# Shaping a minibinder against a fungal ABM domain protein

We start with a helical minibinder of 91 residues, lying with its second helix along its target, an ABM domain-containing protein from Tulasnella calospora MUT 4182.

Target sequence: MSQDLSQFPSGKIILLAQIEAVSVDAANQIAQLLLAIKKNVEEAEPDSLTYRLSQFGTKIVVFEEYKDQKAVKFHEESEAYKALMEAAGTLVTKPPNIEYYREL

Starting binder: LRKKLIKLAEEMIALAKELIEEKDSRYITPIFYLIMGAKYILDAVKTGNFSGKVLNKISDIEKAFKFLRKNKDDPAKVKEFIRLGEEIHNQ

Co-folded model of the target and the binder:
């Protein structure tokens, strides 16, 4: 199932995250948290190869590329990532949709 | 009632923080449902809204929380918690 990271034991991982905020103000708060994560990716995560953020109103899409599962886990260890995880549950209408893909 | 509900919400947030530190993608959705459930409970306390419908949903949230806390190391039961969370929050 594309939502299960364990099905990707090796190779590049493409991650699509779809977030729906409860309001535009909530989406803007999530966007600020995501921008902090993107800054950390650029500064400290050499194996996090792509981190692209998009917003339309209350909807946010994050497109991510990782060298392997180790890069995903390293990304999840950052303090900026934890800040998003702790805050976003009060800002969303539902848990984010997260899907993993192989790069073609 | 207020004190018990605040303590429940705090315990749910504490579990969410514990699961964040596990660094395991299987807990991403559970973390969101724990925080969403805690917010629902705290909003009810803040507004004093304790209608039968609200109390029934809080009861379901508490049952799901206790189920997850007991079973978090079993992947099949974590998936069951996700299904419970969908059911509770999509009413």
């Amino acid at each position: 199932m594309s939502q299960d990271l364990s099905q990707f034991p090796s190779g590049k991982i493409i991650l699509l995250a779809q977030i729906e905020a409860v309001s535009v103000d909530a989406a803007n708060q999530i966007a600020q948290l995501l921008l902090a994560i993107k800054k950390n990716v650029e500064e400290a995560e050499p194996d996090s190869l792509t981190y692209r953020l998009s917003q339309f109103g209350t909807k946010i899409v994050v497109f991510e590329e990782y060298k392997d599962q180790k890069a995903v886990k390293f990304h999840e260890e950052s303090e900026a990532y934890k800040a998003l995880m702790e805050a976003a549950g009060t800002l969303v209408t539902k848990p984010p949709n997260i899907e993993y893909y192989r790069e073609l | 009632l207020r004190k018990k509900l605040i303590k429940l919400a705090e315990e749910m947030i504490a579990l969410a923080k514990e699961l964040i530190e596990e660094k395991d993608s299987r807990y991403i959705t559970p973390i969101f449902y724990l925080i969403m459930g805690a917010k629902y409970i705290l909003d009810a306390v803040k507004t004093g809204n304790f209608s039968g419908k609200v109390l029934n949903k809080i009861s379901d949230i508490e049952k799901a929380f206790k189920f997850l806390r007991k079973n978090k190391d079993d992947p099949a039961k974590v998936k069951e918690f996700i299904r419970l969370g969908e059911e509770i929050h999509n009413q």

Every structure and binding outcome here comes from computation, and none from experiment.

The binder's second helix meets a target patch running from Met85 to Ile98, while the end of its first helix rests against the target's Lys82, Met85 and Glu86. Each trial swaps binder residues in the best design so far and is judged against that design.

## Trial 1: Positions 35 and 89

We swap isoleucine 35 to leucine and histidine 89 to asparagine. Ile35, in the second helix, touches the target's Gly89; His89, in the fourth, has no steady partner. Predicted binding is stronger, and both swaps stay. Leu35 also reaches the target's Glu86, and Asn89 hydrogen-bonds to the backbone of its Thr93. Either could explain the gain.

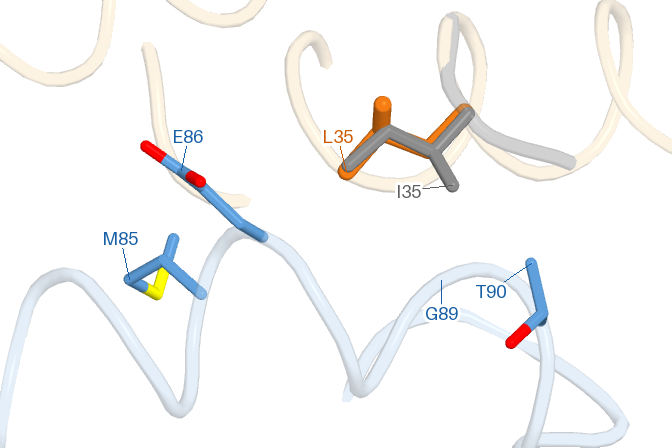
Isoleucine 35 (gray) to leucine (orange), with the target's Glu86, Gly89 and neighbors in blue. Each close-up shows one of several predicted models, with close polar atoms joined by dashes; the text follows the consensus of the predictions, so the two can differ.

## Trial 2: Position 32

Next comes phenylalanine 32 to tyrosine. This second-helix ring sits among the target's Met85, Ala88, Gly89, Val92, Pro95 and Pro96. The variant underperforms in silico. Tyrosine loses Gly89, and its hydroxyl probably fits poorly in such nonpolar surroundings.

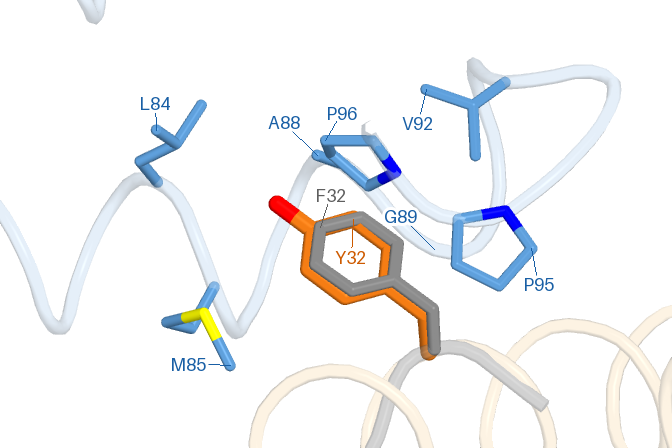
Phenylalanine 32 to tyrosine, among target residues including Met85, Gly89 and Pro95.

## Trial 3: Position 39

Farther along that helix, we change lysine 39 to glutamate, where it leans on the target's Thr90. This is expected to be a weaker binder. Glutamate still touches Thr90, and small losses elsewhere offer no clear explanation.

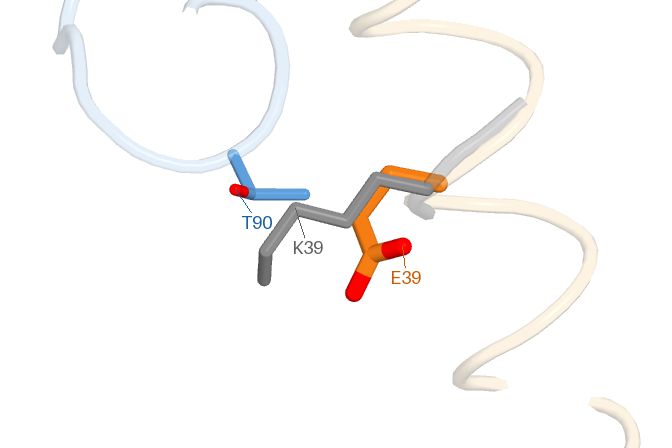
Lysine 39 to glutamate, beside the target's Thr90.

## Trial 4: Position 20

Now take isoleucine 20 to arginine. In the first helix, Ile20 nestles against the target's Lys82, Met85 and Glu86. Predicted binding is far weaker. Arginine keeps only Met85, and the binder's Glu21 loses its salt bridge to Lys82. A positive charge probably sits badly so near that lysine.

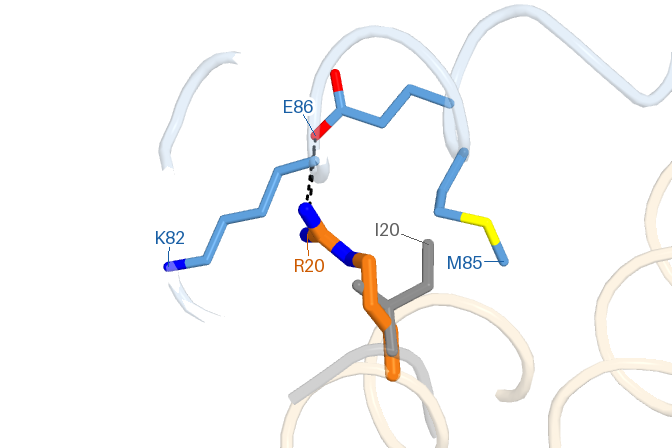
Isoleucine 20 to arginine, by the target's Lys82, Met85 and Glu86.

## Trial 5: Position 31

In the second helix, we swap isoleucine 31 to lysine, at a contact with the target's Met85. The design underperforms badly in silico. Lysine still touches Met85, but the binder's Ile20 and Leu35 both lose the target's Glu86. Burying a charge here likely unsettles the surrounding packing.

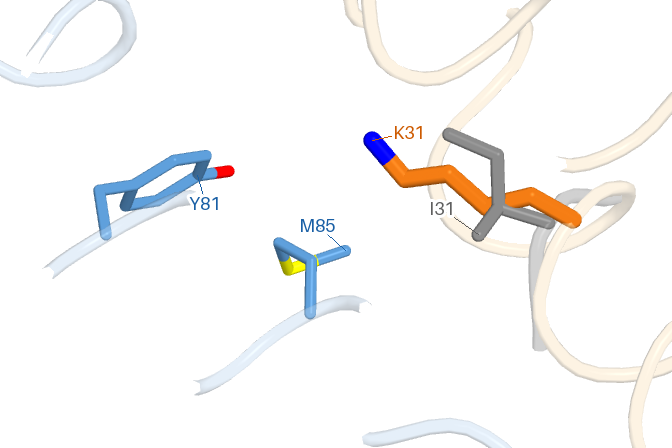
Isoleucine 31 to lysine, near the target's Tyr81 and Met85.

## Trial 6: Position 23

In the loop between the first two helices, we try lysine 23 to alanine. Lys23 touches the target's Glu76 and Glu77, bonds through its backbone to Lys73, and lies near the like-charged Lys82. The variant outperforms in silico, so Ala23 is carried forward.

Alanine keeps those contacts without the repulsion. The binder's Glu22 gains a backbone hydrogen bond to the target's Lys73, and its Ser25 gains hydrogen bonds to Glu76. Shedding bulk and charge seems to let the loop settle closer.

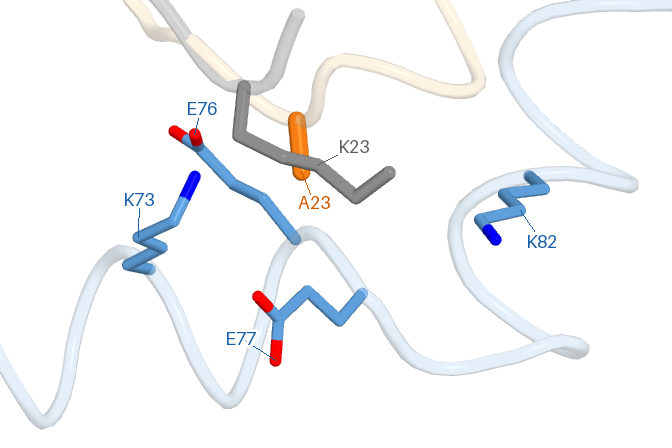
Lysine 23 to alanine, with the target's Lys73, Glu76, Glu77 and Lys82.

## Trial 7: Positions 25 and 28

Here we pair serine 25 to asparagine with isoleucine 28 to leucine, both in the second helix. Ser25 touches the target's Leu5 and bonds to Glu76; Ile28 rests on its Met85 and Ile98. Predicted binding is weaker. Asn25 adds a hydrogen bond to the target's Tyr100 but loses the backbone bond to Glu76, while Leu28 only grazes its partners. Either loss could be responsible.

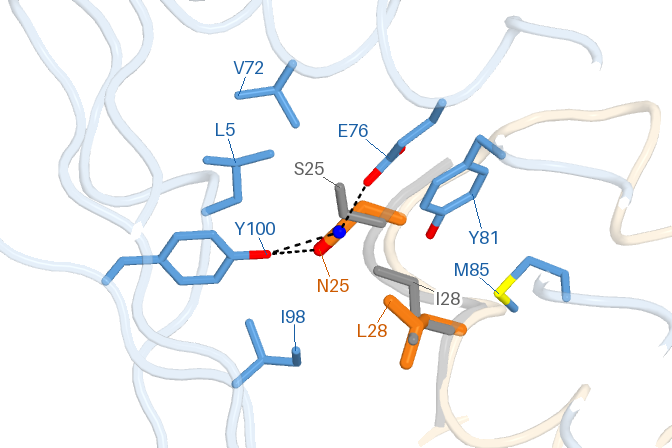
Serine 25 to asparagine and isoleucine 28 to leucine, near the target's Glu76, Met85, Ile98 and Tyr100.

## Trial 8: Positions 32 and 33

We combine phenylalanine 32 to alanine with tyrosine 33 to arginine. Both rings touch the target's Pro95, and Phe32 covers the surrounding patch. We get what is expected to be a far weaker binder, with no reliable placement on the target. Lost nonpolar packing is a plausible cause, though we cannot separate the swaps.

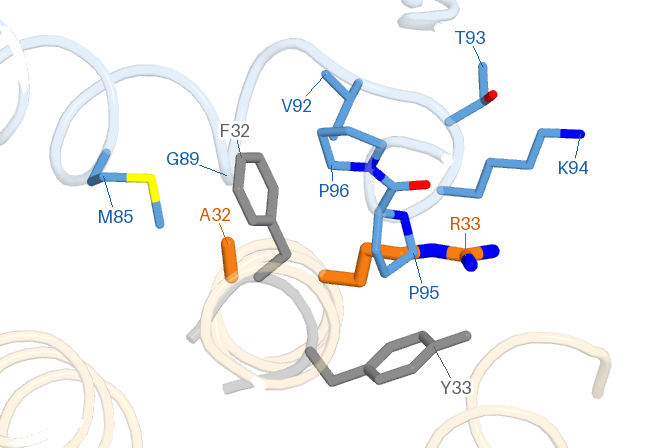
Phenylalanine 32 to alanine and tyrosine 33 to arginine, laid onto the earlier pose by the target's Met85 and Pro95.

## Trial 9: Positions 23 and 32

Consider alanine 23 to arginine with phenylalanine 32 to leucine, changing the loop by the target's Glu76 and the ring between its Met85 and Pro96. Predicted binding is much weaker. Arg23 holds only Glu77, and the backbone bonds around the loop vanish. Leu32 misses the target's Gly89, Val92 and Pro96. Both changes could contribute.

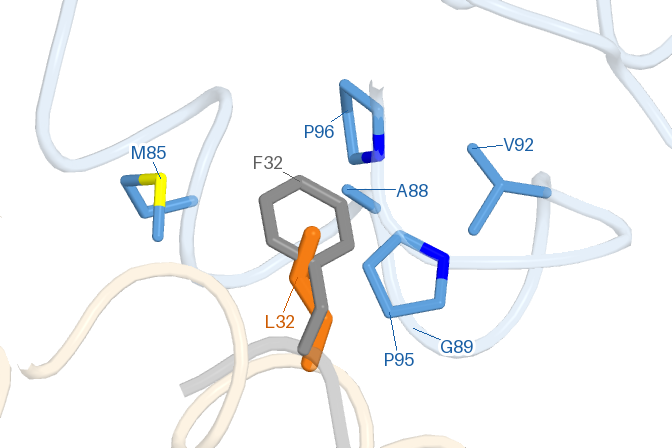
Phenylalanine 32 to leucine, by the target's Met85, Val92 and Pro95.

## Trial 10: Position 35

What about leucine 35 to threonine, where leucine covers the target's Glu86 and Gly89? Predicted binding is about the same, and we keep leucine. Threonine hydrogen-bonds to the Gly89 backbone, perhaps offsetting the lost packing.

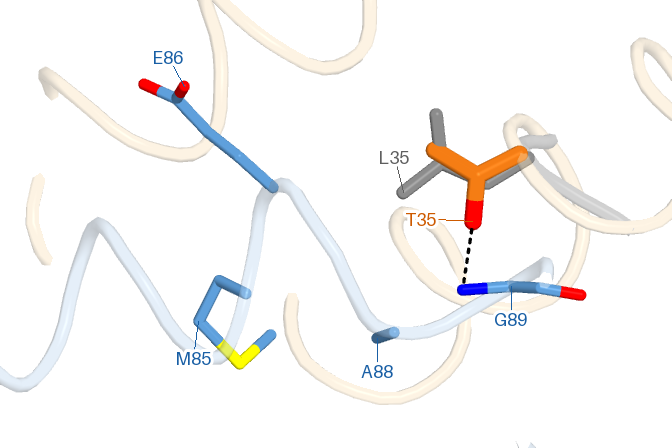
Leucine 35 to threonine, beside the target's Glu86 and Gly89.

## Trial 11: Position 23

We change alanine 23 to serine, against the target's Lys73, Glu76 and Glu77. The two designs perform alike in silico, and alanine stays. Serine keeps those contacts and adds a hydrogen bond to the Glu76 backbone; it is apparently small enough to fit.

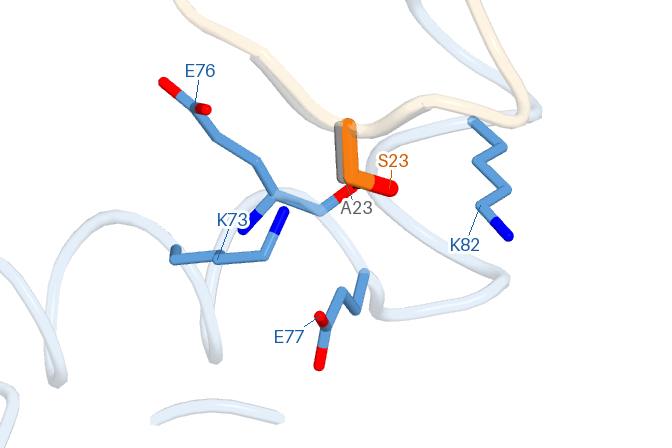
Alanine 23 to serine, with the target's Lys73, Glu76 and Glu77.

## Trial 12: Position 28

Next is isoleucine 28 to threonine, between the target's Met85 and Ile98. Predicted binding holds level, so the swap is not adopted. Threonine retains only Ile98, suggesting that the Met85 contact is dispensable here.

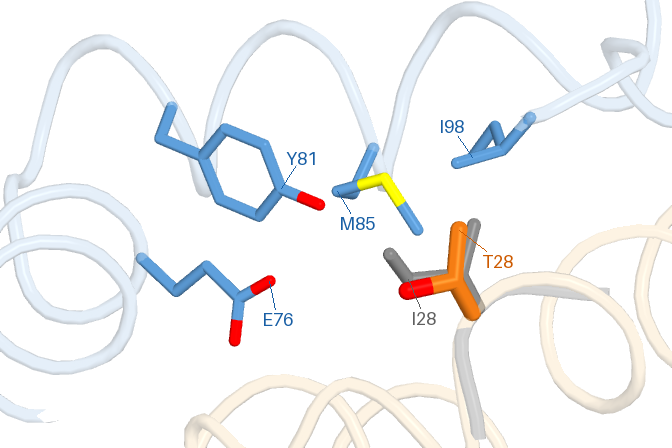
Isoleucine 28 to threonine, near the target's Met85 and Ile98.

## Trial 13: Position 79

In the fourth helix, we swap lysine 79 to methionine. The lysine forms a salt bridge with the target's Asp4. Little changes in silico, and Lys79 remains. Methionine merely brushes the target's Met1, so the bridge probably contributes little.

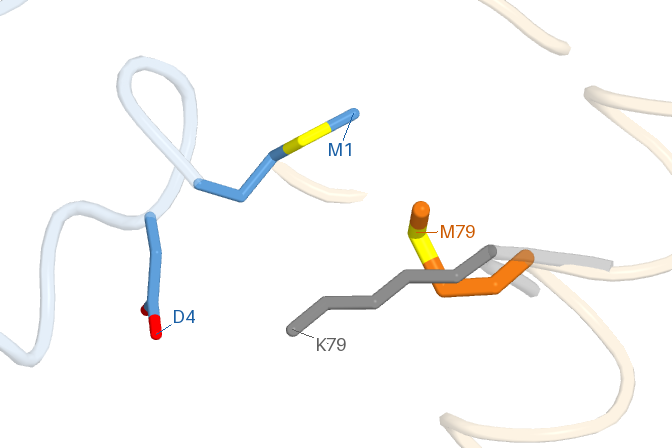
Lysine 79 to methionine, by the target's Met1 and Asp4.

## Trial 14: Positions 22 and 35

We try glutamate 22 to alanine with leucine 35 to histidine. Glu22 bonds through its backbone to the target's Lys73, and Leu35 touches its Glu86 and Gly89. Predicted binding is comparable, and neither swap is kept. All these contacts survive; a backbone bond needs no particular side chain.

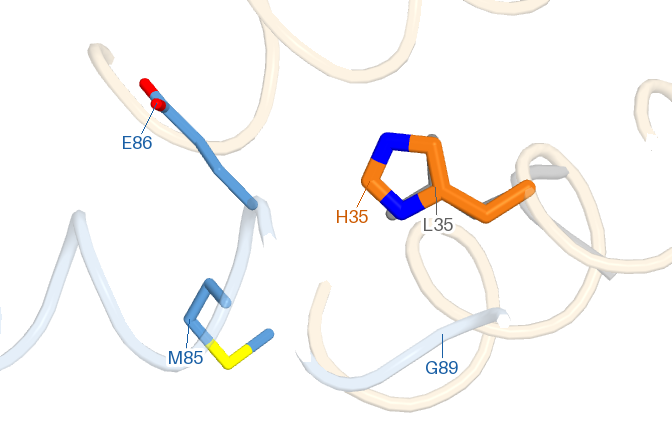
Leucine 35 to histidine, beside the target's Glu86 and Gly89.

## Trial 15: Positions 23 and 25

Now come alanine 23 to lysine and serine 25 to methionine, both at contacts with the target's Glu76. This design is expected to be a much weaker binder. Lys23 again approaches the target's Lys82. Met25 gains packing on its Val72 and Tyr100, but the hydrogen bonds to Lys73 and Glu76 disappear. Either larger side chain may push the loop away.

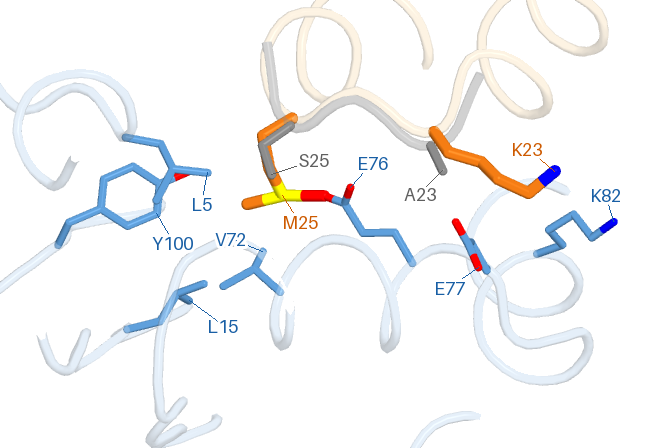
Alanine 23 to lysine and serine 25 to methionine, near the target's Glu76, Lys82 and Tyr100.

## Trial 16: Position 23

We swap alanine 23 to valine, at the loop's contact with the target's Lys73, Glu76 and Glu77. In silico, it underperforms by a wide margin. Valine finds no steady partner, and the binder's Glu22 and Ser25 lose their backbone bonds. Since valine is uncharged, its branched shape is the likely problem.

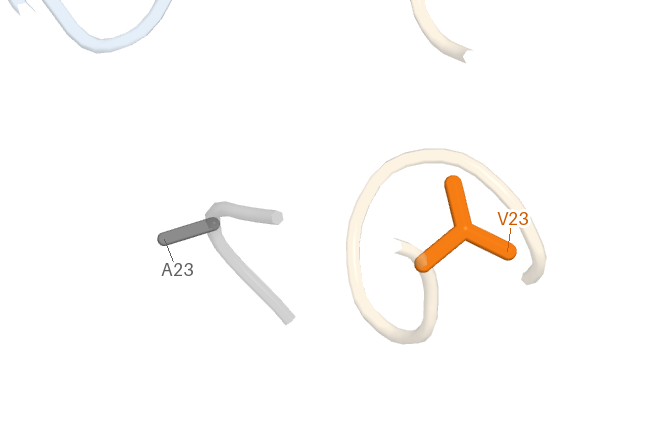
Alanine 23 to valine, with the old binder laid onto the new pose and no target residue close enough to draw.

## Trial 17: Positions 21 and 22

At the first helix's end, we pair glutamate 21 to arginine with glutamate 22 to glutamine. The former makes a salt bridge with the target's Lys82, the latter a backbone bond to Lys73. Predicted binding hardly moves, and both glutamates stay. Gln22 keeps its bond while Arg21 only skims Lys82, so this bridge also seems optional.

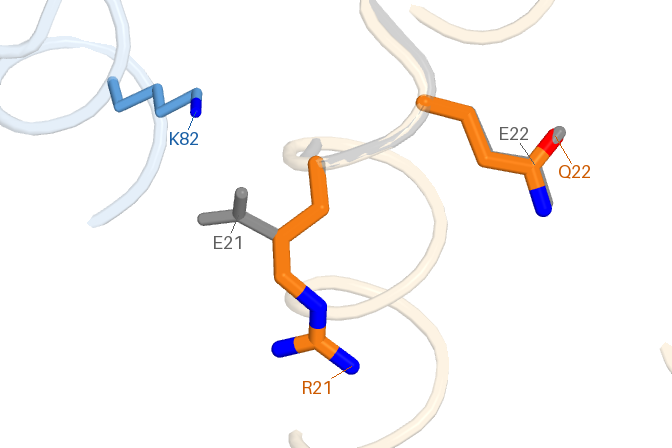
Glutamate 21 to arginine and glutamate 22 to glutamine, by the target's Lys82.

## Trial 18: Position 36

Back in the second helix, we change methionine 36 to leucine, over the target's Lys94 and Pro95. The result is a tie in silico, leaving methionine in place. Leucine touches only Lys94, which appears to suffice.

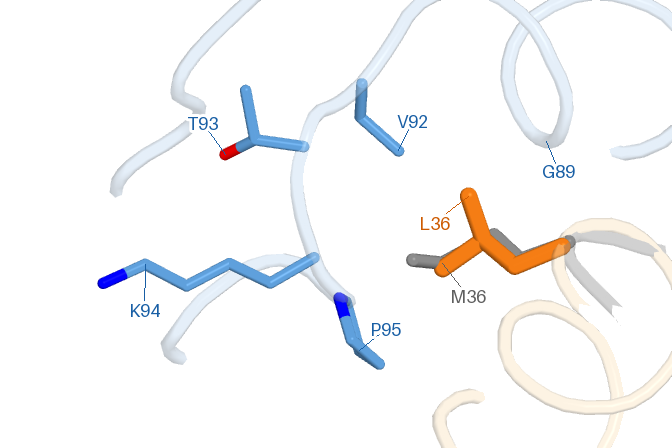
Methionine 36 to leucine, near the target's Lys94 and Pro95.

## Trial 19: Positions 35 and 36

We combine leucine 35 to phenylalanine with methionine 36 to arginine. Leu35 lies on the target's Glu86 and Gly89, Met36 on its Lys94 and Pro95. Predicted binding is far weaker. Phe35 loses Gly89. Arg36 trades packing for hydrogen bonds to the target's backbone at Val92 and Thr93, while the binder's Asn89 loses its own bond there. Crowding by either newcomer could be the cause.

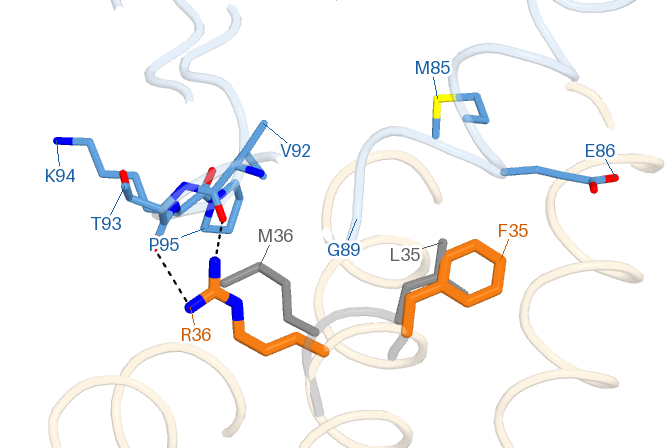
Leucine 35 to phenylalanine and methionine 36 to arginine, by the target's Glu86, Val92 and Thr93.

## The best design and what the target wants

The best design comes from trial 6 and carries Ala23, Leu35 and Asn89. It is expected to be a far stronger binder than the start, with a confidently predicted interface.

Final binder: LRKKLIKLAEEMIALAKELIEEADSRYITPIFYLLMGAKYILDAVKTGNFSGKVLNKISDIEKAFKFLRKNKDDPAKVKEFIRLGEEINNQ

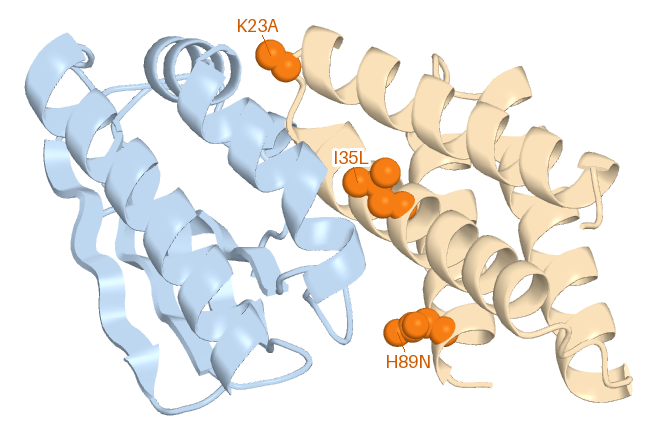
The final complex, with the target pale blue, the binder pale orange and the changed side chains as orange spheres.

The predictions favor a nonpolar center: binder Phe32 across the target's patch from Met85 to Pro96, with Ile20 and Ile31 against Met85. They also favor alanine or serine at binder position 23, with Ser25 nearby, allowing hydrogen bonds to the target's Lys73 and Glu76. Leu35 and Asn89 help as a pair, and lysine is preferred to glutamate at 39.

There is more freedom elsewhere on the binder: threonine is tolerated at 28 or 35, leucine at 36, and the salt bridges from 21 and 79 appear expendable. The predictions argue against positive charge at 20 or 31, a hydroxyl on the ring at 32, long or branched side chains at 23, and Phe35 together with Arg36.